# Designing a minibinder for an anti-sigma factor antagonist

The target is an anti-sigma factor antagonist from Streptosporangiaceae.

Target sequence: MVPALNVRTWRDDSCTVIKAEGELDMASAPRFRAAIDEVLDPPGRPCLVMDLTEVPFCDSVGLGVLVGTLARVRDARGRLVLVTAPGMITHLLTITNLDRHFETCGSLHEALATFDAAA

Starting binder sequence: SNLSPEEELEELERVLNLAEKIYNEFMAEVGDDVTMKIVEERVEEYAEKYKDMEPNDRKALLLLLKIGFRRYLEKVRERKREREEPVGN

This is the structural model for those sequences.
Amino acid sequence: MVPALNVRTWRDDSCTVIKAEGELDMASAPRFRAAIDEVLDPPGRPCLVMDLTEVPFCDSVGLGVLVGTLARVRDARGRLVLVTAPGMITHLLTITNLDRHFETCGSLHEALATFDAAA
Amino acid sequence: SNLSPEEELEELERVLNLAEKIYNEFMAEVGDDVTMKIVEERVEEYAEKYKDMEPNDRKALLLLLKIGFRRYLEKVRERKREREEPVGN
Repeated sequence: MVPALNVRTWRDDSCTVIKAEGELDMASAPRFRAAIDEVLDPPGRPCLVMDLTEVPFCDSVGLGVLVGTLARVRDARGRLVLVTAPGMITHLLTITNLDRHFETCGSLHEALATFDAAA
Repeated sequence: SNLSPEEELEELERVLNLAEKIYNEFMAEVGDDVTMKIVEERVEEYAEKYKDMEPNDRKALLLLLKIGFRRYLEKVRERKREREEPVGN
């Protein structure tokens, strides 16, 4: 069976990008959380970009991973940007009022540019 | 009176944790016998159970449960169809 979520991680200058493709739910959350843990385990102020543009489905468990990540990044005095397309994730952020807590961009290029400008 | 942004996030974390707990209990209790009727009845039961919860939190909780329960039903149906359909080309 093909995995429901594919996760890639790489460095782009001053930040780390995590790109997910597929469904973010109870079944895939451990894989996604493991990738996040690997990025956040080193000490420092993380600069993290999560590209979720290829994630068409997310449930409460998936959303919980995002909120938990935000809390960890804020505790480490870092920065987290979500890259989202119109769809379920943006809808969930709006109806839960999480959109006021997350910094979001419409494309990976835009998100990376905001980190360069802030430096 | 007003919650700070940090306090709001903490409250939402609690709602998400509750939704996950309920989702896990639902899956364990209902298993492969899940139906849309069960999903709808269970969401209504939680709506009544949490009628006194803060309105925004209650709204978020119920929507998350509906999404999760319906998705679980969909996954069970998909799994059953894969077993019952002939192996194709």

Every structure and every shift in binding described here comes from prediction, not measurement.

1. The first candidate, E8G/L16P, ranks far below the starting design. Both changes sit in the binder's first helix. Glycine gives up E8's salt bridge to target R100, while proline keeps L16's contact with target L63 but loses V67. Both new residues also tend to destabilize helices, so either could be responsible.

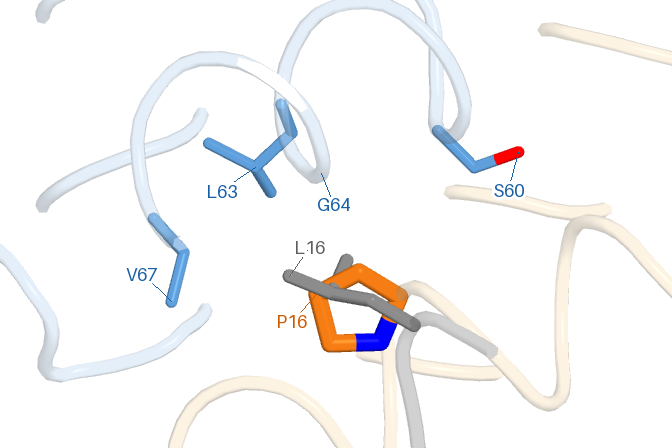
L16P beside target S60, L63, G64 and V67, with the old side chain in gray, the new one in orange and target residues in blue. Here and below, any dashes link polar atoms that lie close in one sampled model; a bond that most other predictions lack is treated as absent in the text.

2. With E13A/R71Y, the modelled interaction is weaker than at the start. Alanine only grazes target V67, where the longer E13 rests. In the binder's third helix, tyrosine stays against target F57 but trades R71's salt bridge to target E23 for hydrogen bonds to E23 and D25. Lost packing, lost charge or both may explain the drop.

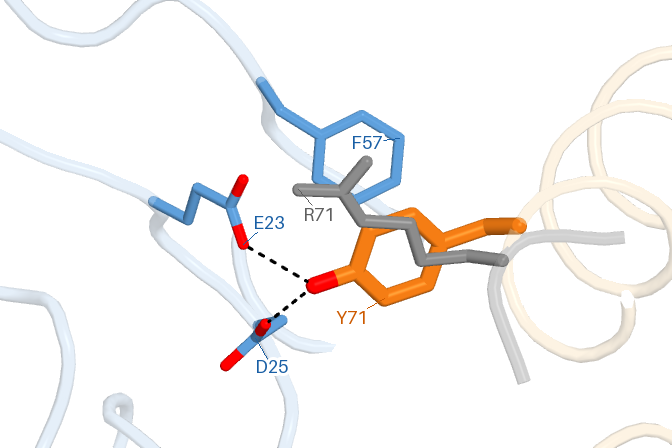
R71Y with target E23, D25 and F57.

3. E13M/L64M ranks far higher than the start and becomes the running best. M13 keeps the contact with target V67 and adds G64, while M64, in the third helix, keeps target S60 and adds L92. Flexible, nonpolar methionine plausibly fits these largely hydrophobic patches better, though neither change can be credited alone.

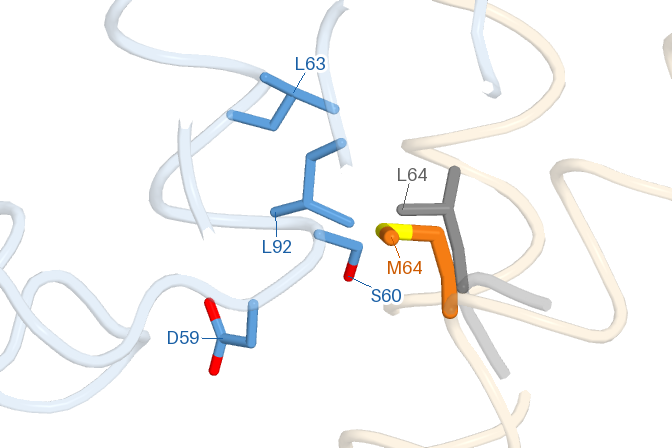
L64M among target D59, S60, L63 and L92.

4. Adding G68D/E84G strengthens the modelled interaction, and both changes join the running best. Binder G68 has no lasting contact, whereas aspartate hydrogen-bonds to target S60, including its backbone. These bonds may outweigh repulsion from the target's nearby D59. Binder position 84 lies in a loop and has no steady partner before or after, making D68 the likelier contributor.

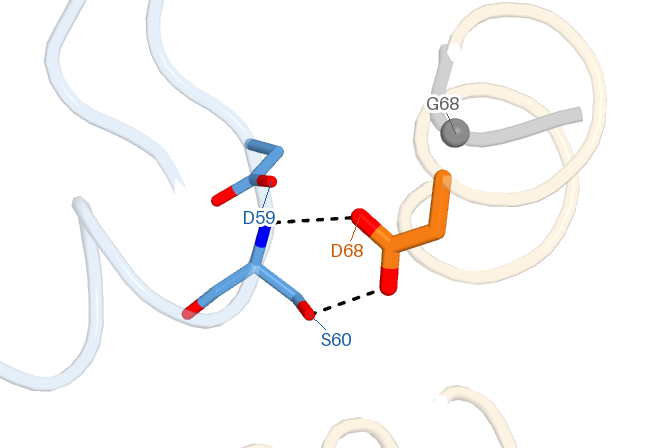
G68D next to target D59 and S60.

5. E8A/Y23F ranks lower than the running best. In that design, E8 hydrogen-bonds to target H101, which alanine can only brush. Phenylalanine lies against target M26 just as tyrosine does. The missing hydrogen bond is the visible loss, but removing the tyrosine hydroxyl could matter too.

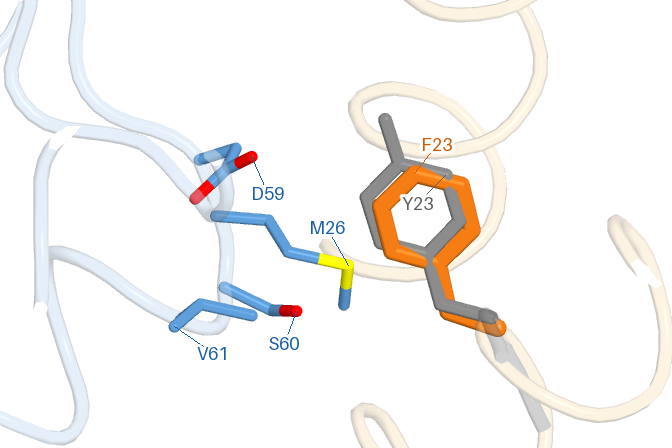
Y23F with target M26, D59, S60 and V61.

6. The modelled interaction gets much weaker with L12P/Y23E. The two positions still touch target L98 and M26, respectively, but the binder loses E8's hydrogen bond to target H101 and L16's contact with target V67. Proline may distort the first helix, and charged glutamate is probably a poorer neighbor for methionine than an aromatic ring is.

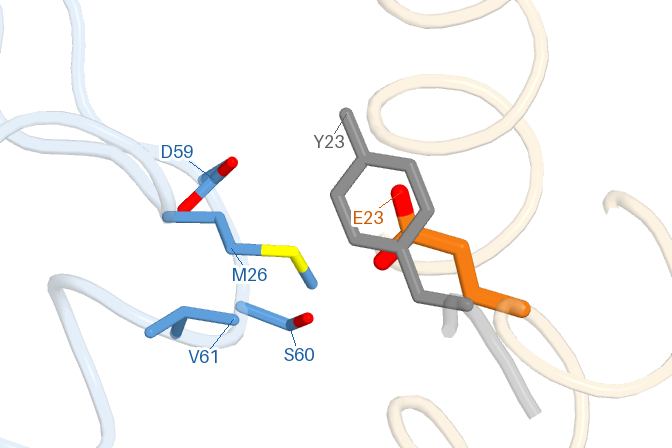
Y23E alongside target M26, D59, S60 and V61.

7. L63I/K75R leaves the ranking about level, so neither change is kept. Isoleucine takes over leucine's contact with target I95, and arginine forms a salt bridge to target D25 in place of lysine's to E23. Both third-helix positions keep their chemical character, which may be why the swaps are tolerated.

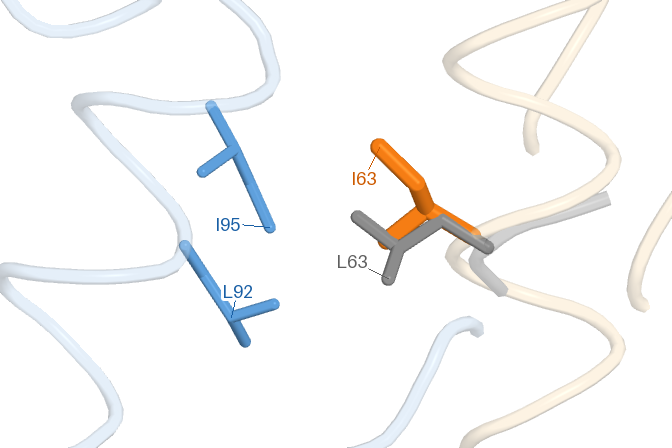
Binder change L63I near target L92 and I95.

8. Next comes M27V/K75S, which ranks lower. The shorter valine no longer holds methionine's contact with target M26, and serine cannot replace lysine's salt bridge to target E23. Each helix thus loses a link to the same target loop, suggesting that reach or charge matters at one or both positions.

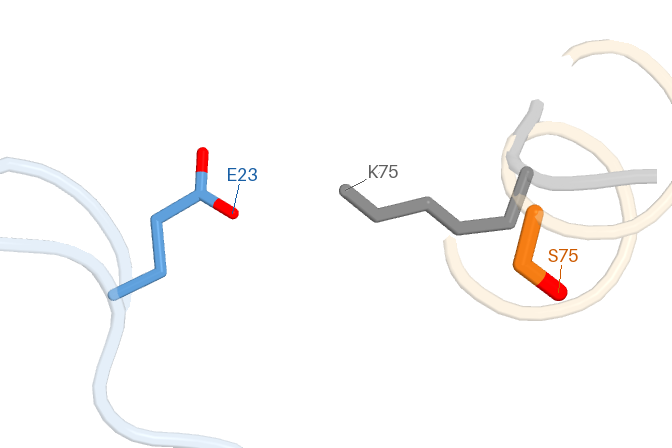
K75S with target E23.

9. E20D/N24G falls far below the running best. E20 lies against target V61, but aspartate, one carbon shorter, only skims V61 and M26. Glycine removes N24's faint contact with target M26 and may loosen the first helix. The contact losses alone look modest for so large a drop.

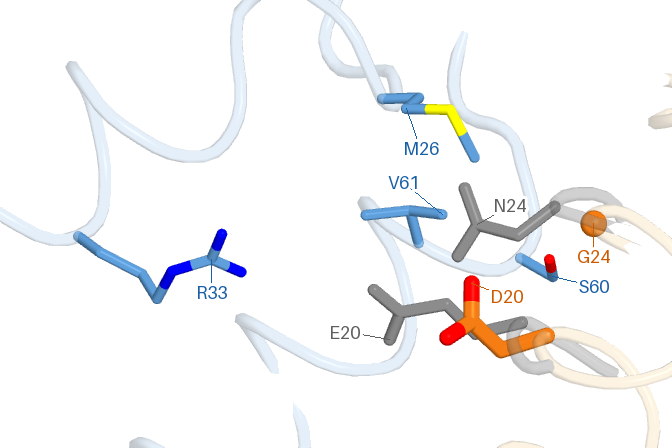
E20D and N24G with target M26, R33, S60 and V61.

10. E20R/L63K makes the modelled interaction much weaker. The contacts do not explain this, since binder position 20 still meets target V61 and position 63 still meets target I95. Charge is a possible cause: one change reverses it, and the other places it against a hydrophobic side chain.

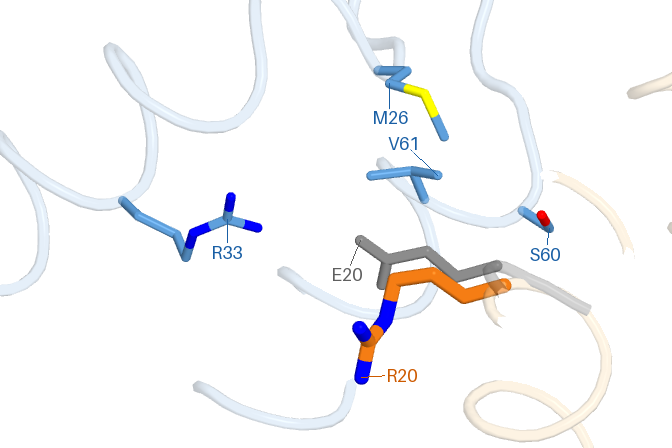
E20R amid target M26, R33, S60 and V61.

11. The candidate carrying E8D/R71M ranks lower. Aspartate retains the hydrogen bond to target H101 and gains a salt bridge to R100. Methionine stays against target F57 but cannot pair with E23, and binder residues M27, M64 and D68 each lose some packing. The missing polar link at position 71 may cost more than position 8 gains.

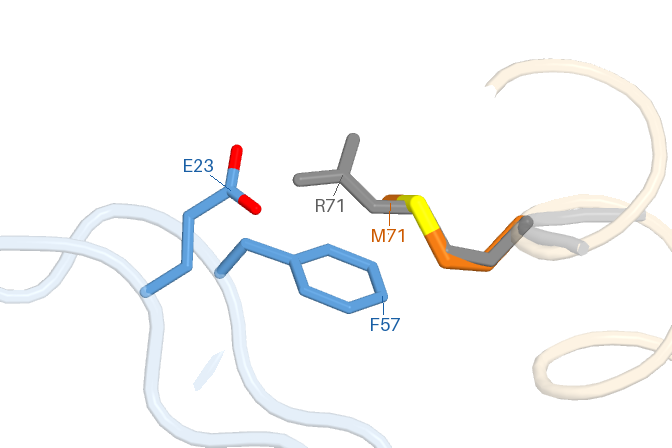
R71M beside target E23 and F57.

12. M64Q/D68E ranks far lower. In the running best, M64 nestles against target D59, S60 and L63, while D68 hydrogen-bonds to S60. This candidate cannot be placed reliably on the target, so its new contacts are unknown. Added polarity at binder position 64 or extra length at 68 might spoil the fit.

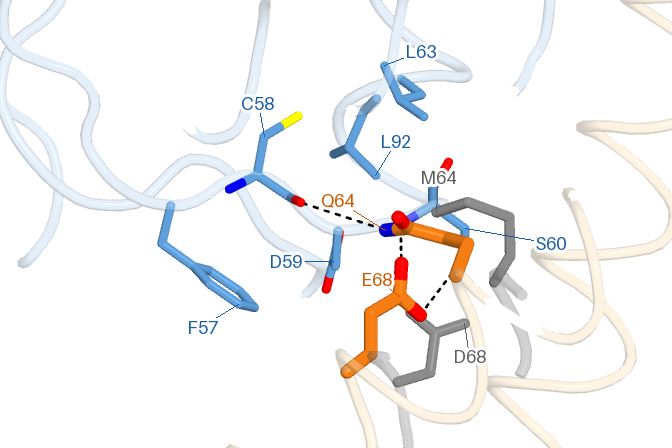
M64Q and D68E with target F57, D59, S60, L63 and L92.

13. With M27L/R71K, the modelled interaction is essentially unchanged, and the running best stands. Leucine still reaches target M26, and lysine preserves both the salt bridge to target E23 and the contact with F57. Binder K75 loses its own bridge to E23, so that pairing appears dispensable in this setting.

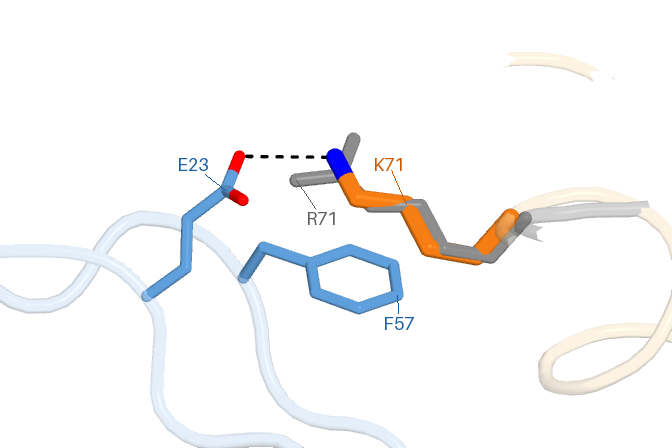
R71K with target E23 and F57.

14. M64F/R71H ranks higher and takes over as the running best. Phenylalanine keeps target S60 and L63 and exchanges D59 for T96. Histidine remains against target F57, replacing the salt bridge to E23 with a hydrogen bond and packing at D25. The phenyl ring may fill its site better while histidine maintains a polar link, but their separate contributions are unknown.

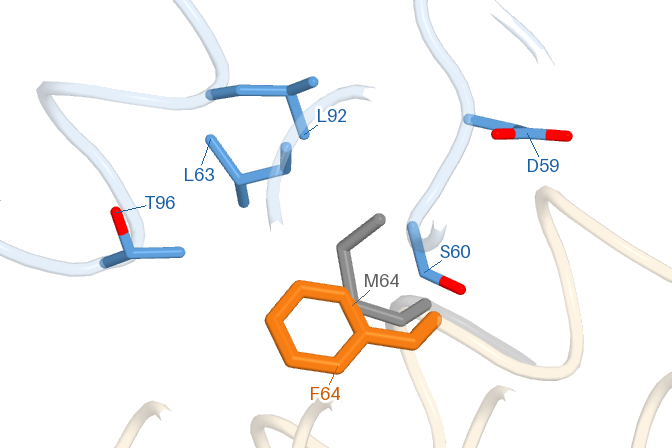
M64F among target D59, S60, L63, L92 and T96.

15. M13Q/L63I ranks about even with the new running best and is not carried forward. Glutamine rests against target V67 as methionine does, and isoleucine again preserves the contact with target I95. Binder position 13 seems able to accept a polar tip on a side chain of similar length.

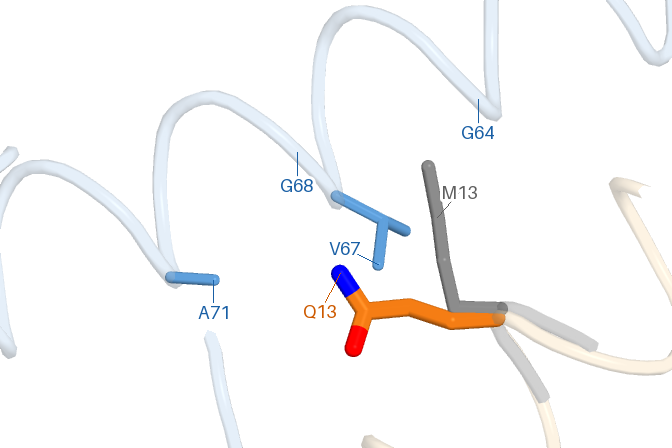
M13Q near target G64, V67, G68 and A71.

16. Y23E/D68S greatly weakens the modelled interaction. Glutamate gains a hydrogen bond to target S60 but gives up tyrosine's contacts with M26 and V61. Serine loses aspartate's hydrogen bonds to target S60 and makes only glancing contact with D59. The new bond apparently cannot make up for these losses.

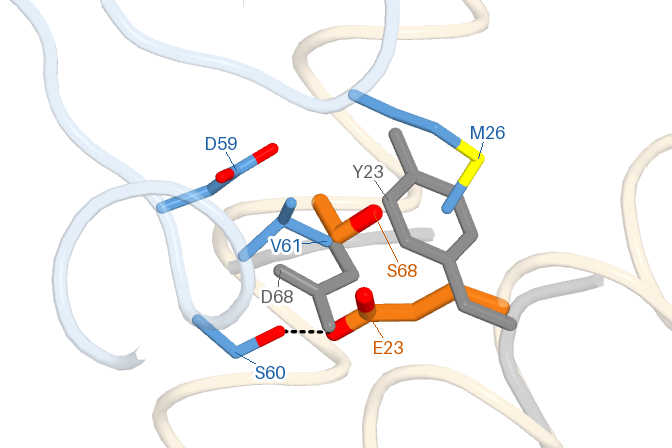
Y23E and D68S with target M26, D59, S60 and V61.

17. M13R/F64P ranks below the running best. Arginine keeps target V67 and extends to A71, while proline retains target S60 and T96 but loses L63. Removing the aromatic ring and straining the third helix is a plausible cause, although the new charge at binder position 13 could contribute.

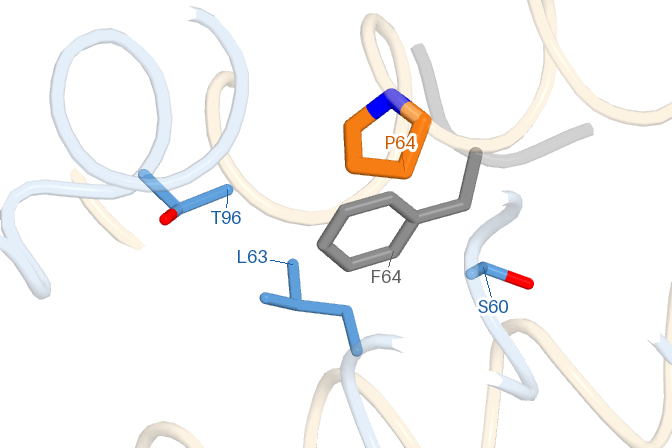
F64P beside target S60, L63 and T96.

18. The modelled interaction gets weaker with L12F/L16A. Phenylalanine keeps L12's contact with target L98 and spreads onto L63 and V67. Alanine, meanwhile, loses L16's hold on target S60, L63 and V67. A larger residue one helical turn away does not seem to substitute for that leucine.

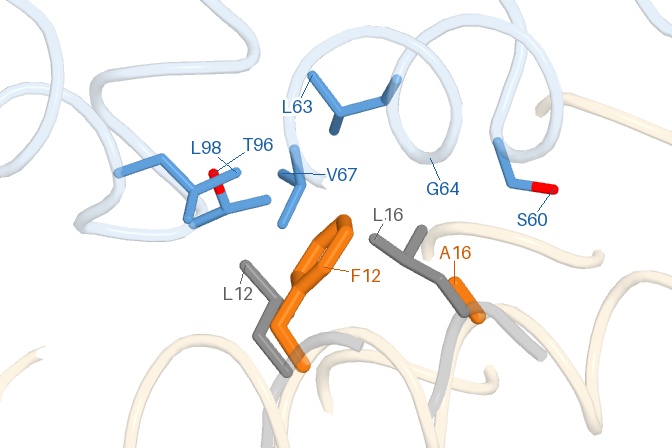
L12F and L16A with target S60, L63, V67 and L98.

The best design overall is candidate 14, which ranks far above the start and has a confidently predicted interface. It carries E13M/L64F/G68D/R71H/E84G.

Final binder sequence: SNLSPEEELEELMRVLNLAEKIYNEFMAEVGDDVTMKIVEERVEEYAEKYKDMEPNDRKALLLFLKIDFRHYLEKVRERKRERGEPVGN

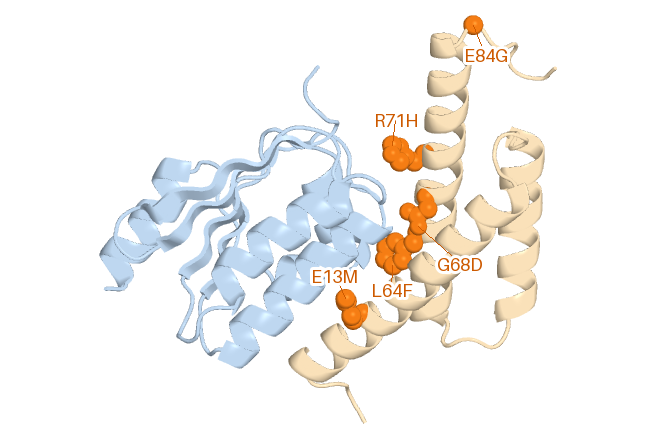
The final complex, with the target in pale blue, the binder in pale orange and side chains that differ from the start as orange spheres.

Against this target, the predictions favor two helices presenting a mostly hydrophobic face with a few polar links. Because the changes come in pairs, preferences at single positions are inferences. On the binder's first helix, L9 meets target L70 and H101, L12 meets L98, and L16 covers S60, L63 and V67. Position 13 suits a long, neutral side chain, methionine or glutamine, against target V67. Around target M26 and V61, the favored binder residues are glutamate at 20, tyrosine at 23, and methionine or leucine at 27. Binder E8 adds a hydrogen bond to target H101.

On the third helix, the predictions favor leucine or isoleucine at 63 against target I95, phenylalanine at 64 against target S60, L63 and T96, and aspartate at 68 to hydrogen-bond with target S60. Binder I67, never varied, rests on target F57, D59 and M88. Histidine, arginine or lysine at 71 can touch target F57 while engaging E23 or D25, and lysine or arginine at 75 can pair with one of those acids.

Candidates tend to rank lower when they put proline or glycine into these helices, shorten side chains that reach the target, or introduce charge at binder positions 23 and 63. Extra contacts alone are no assurance of a stronger modelled interaction: the predictions favor adding them while preserving the hydrophobic face and the hydrogen bonds to target S60.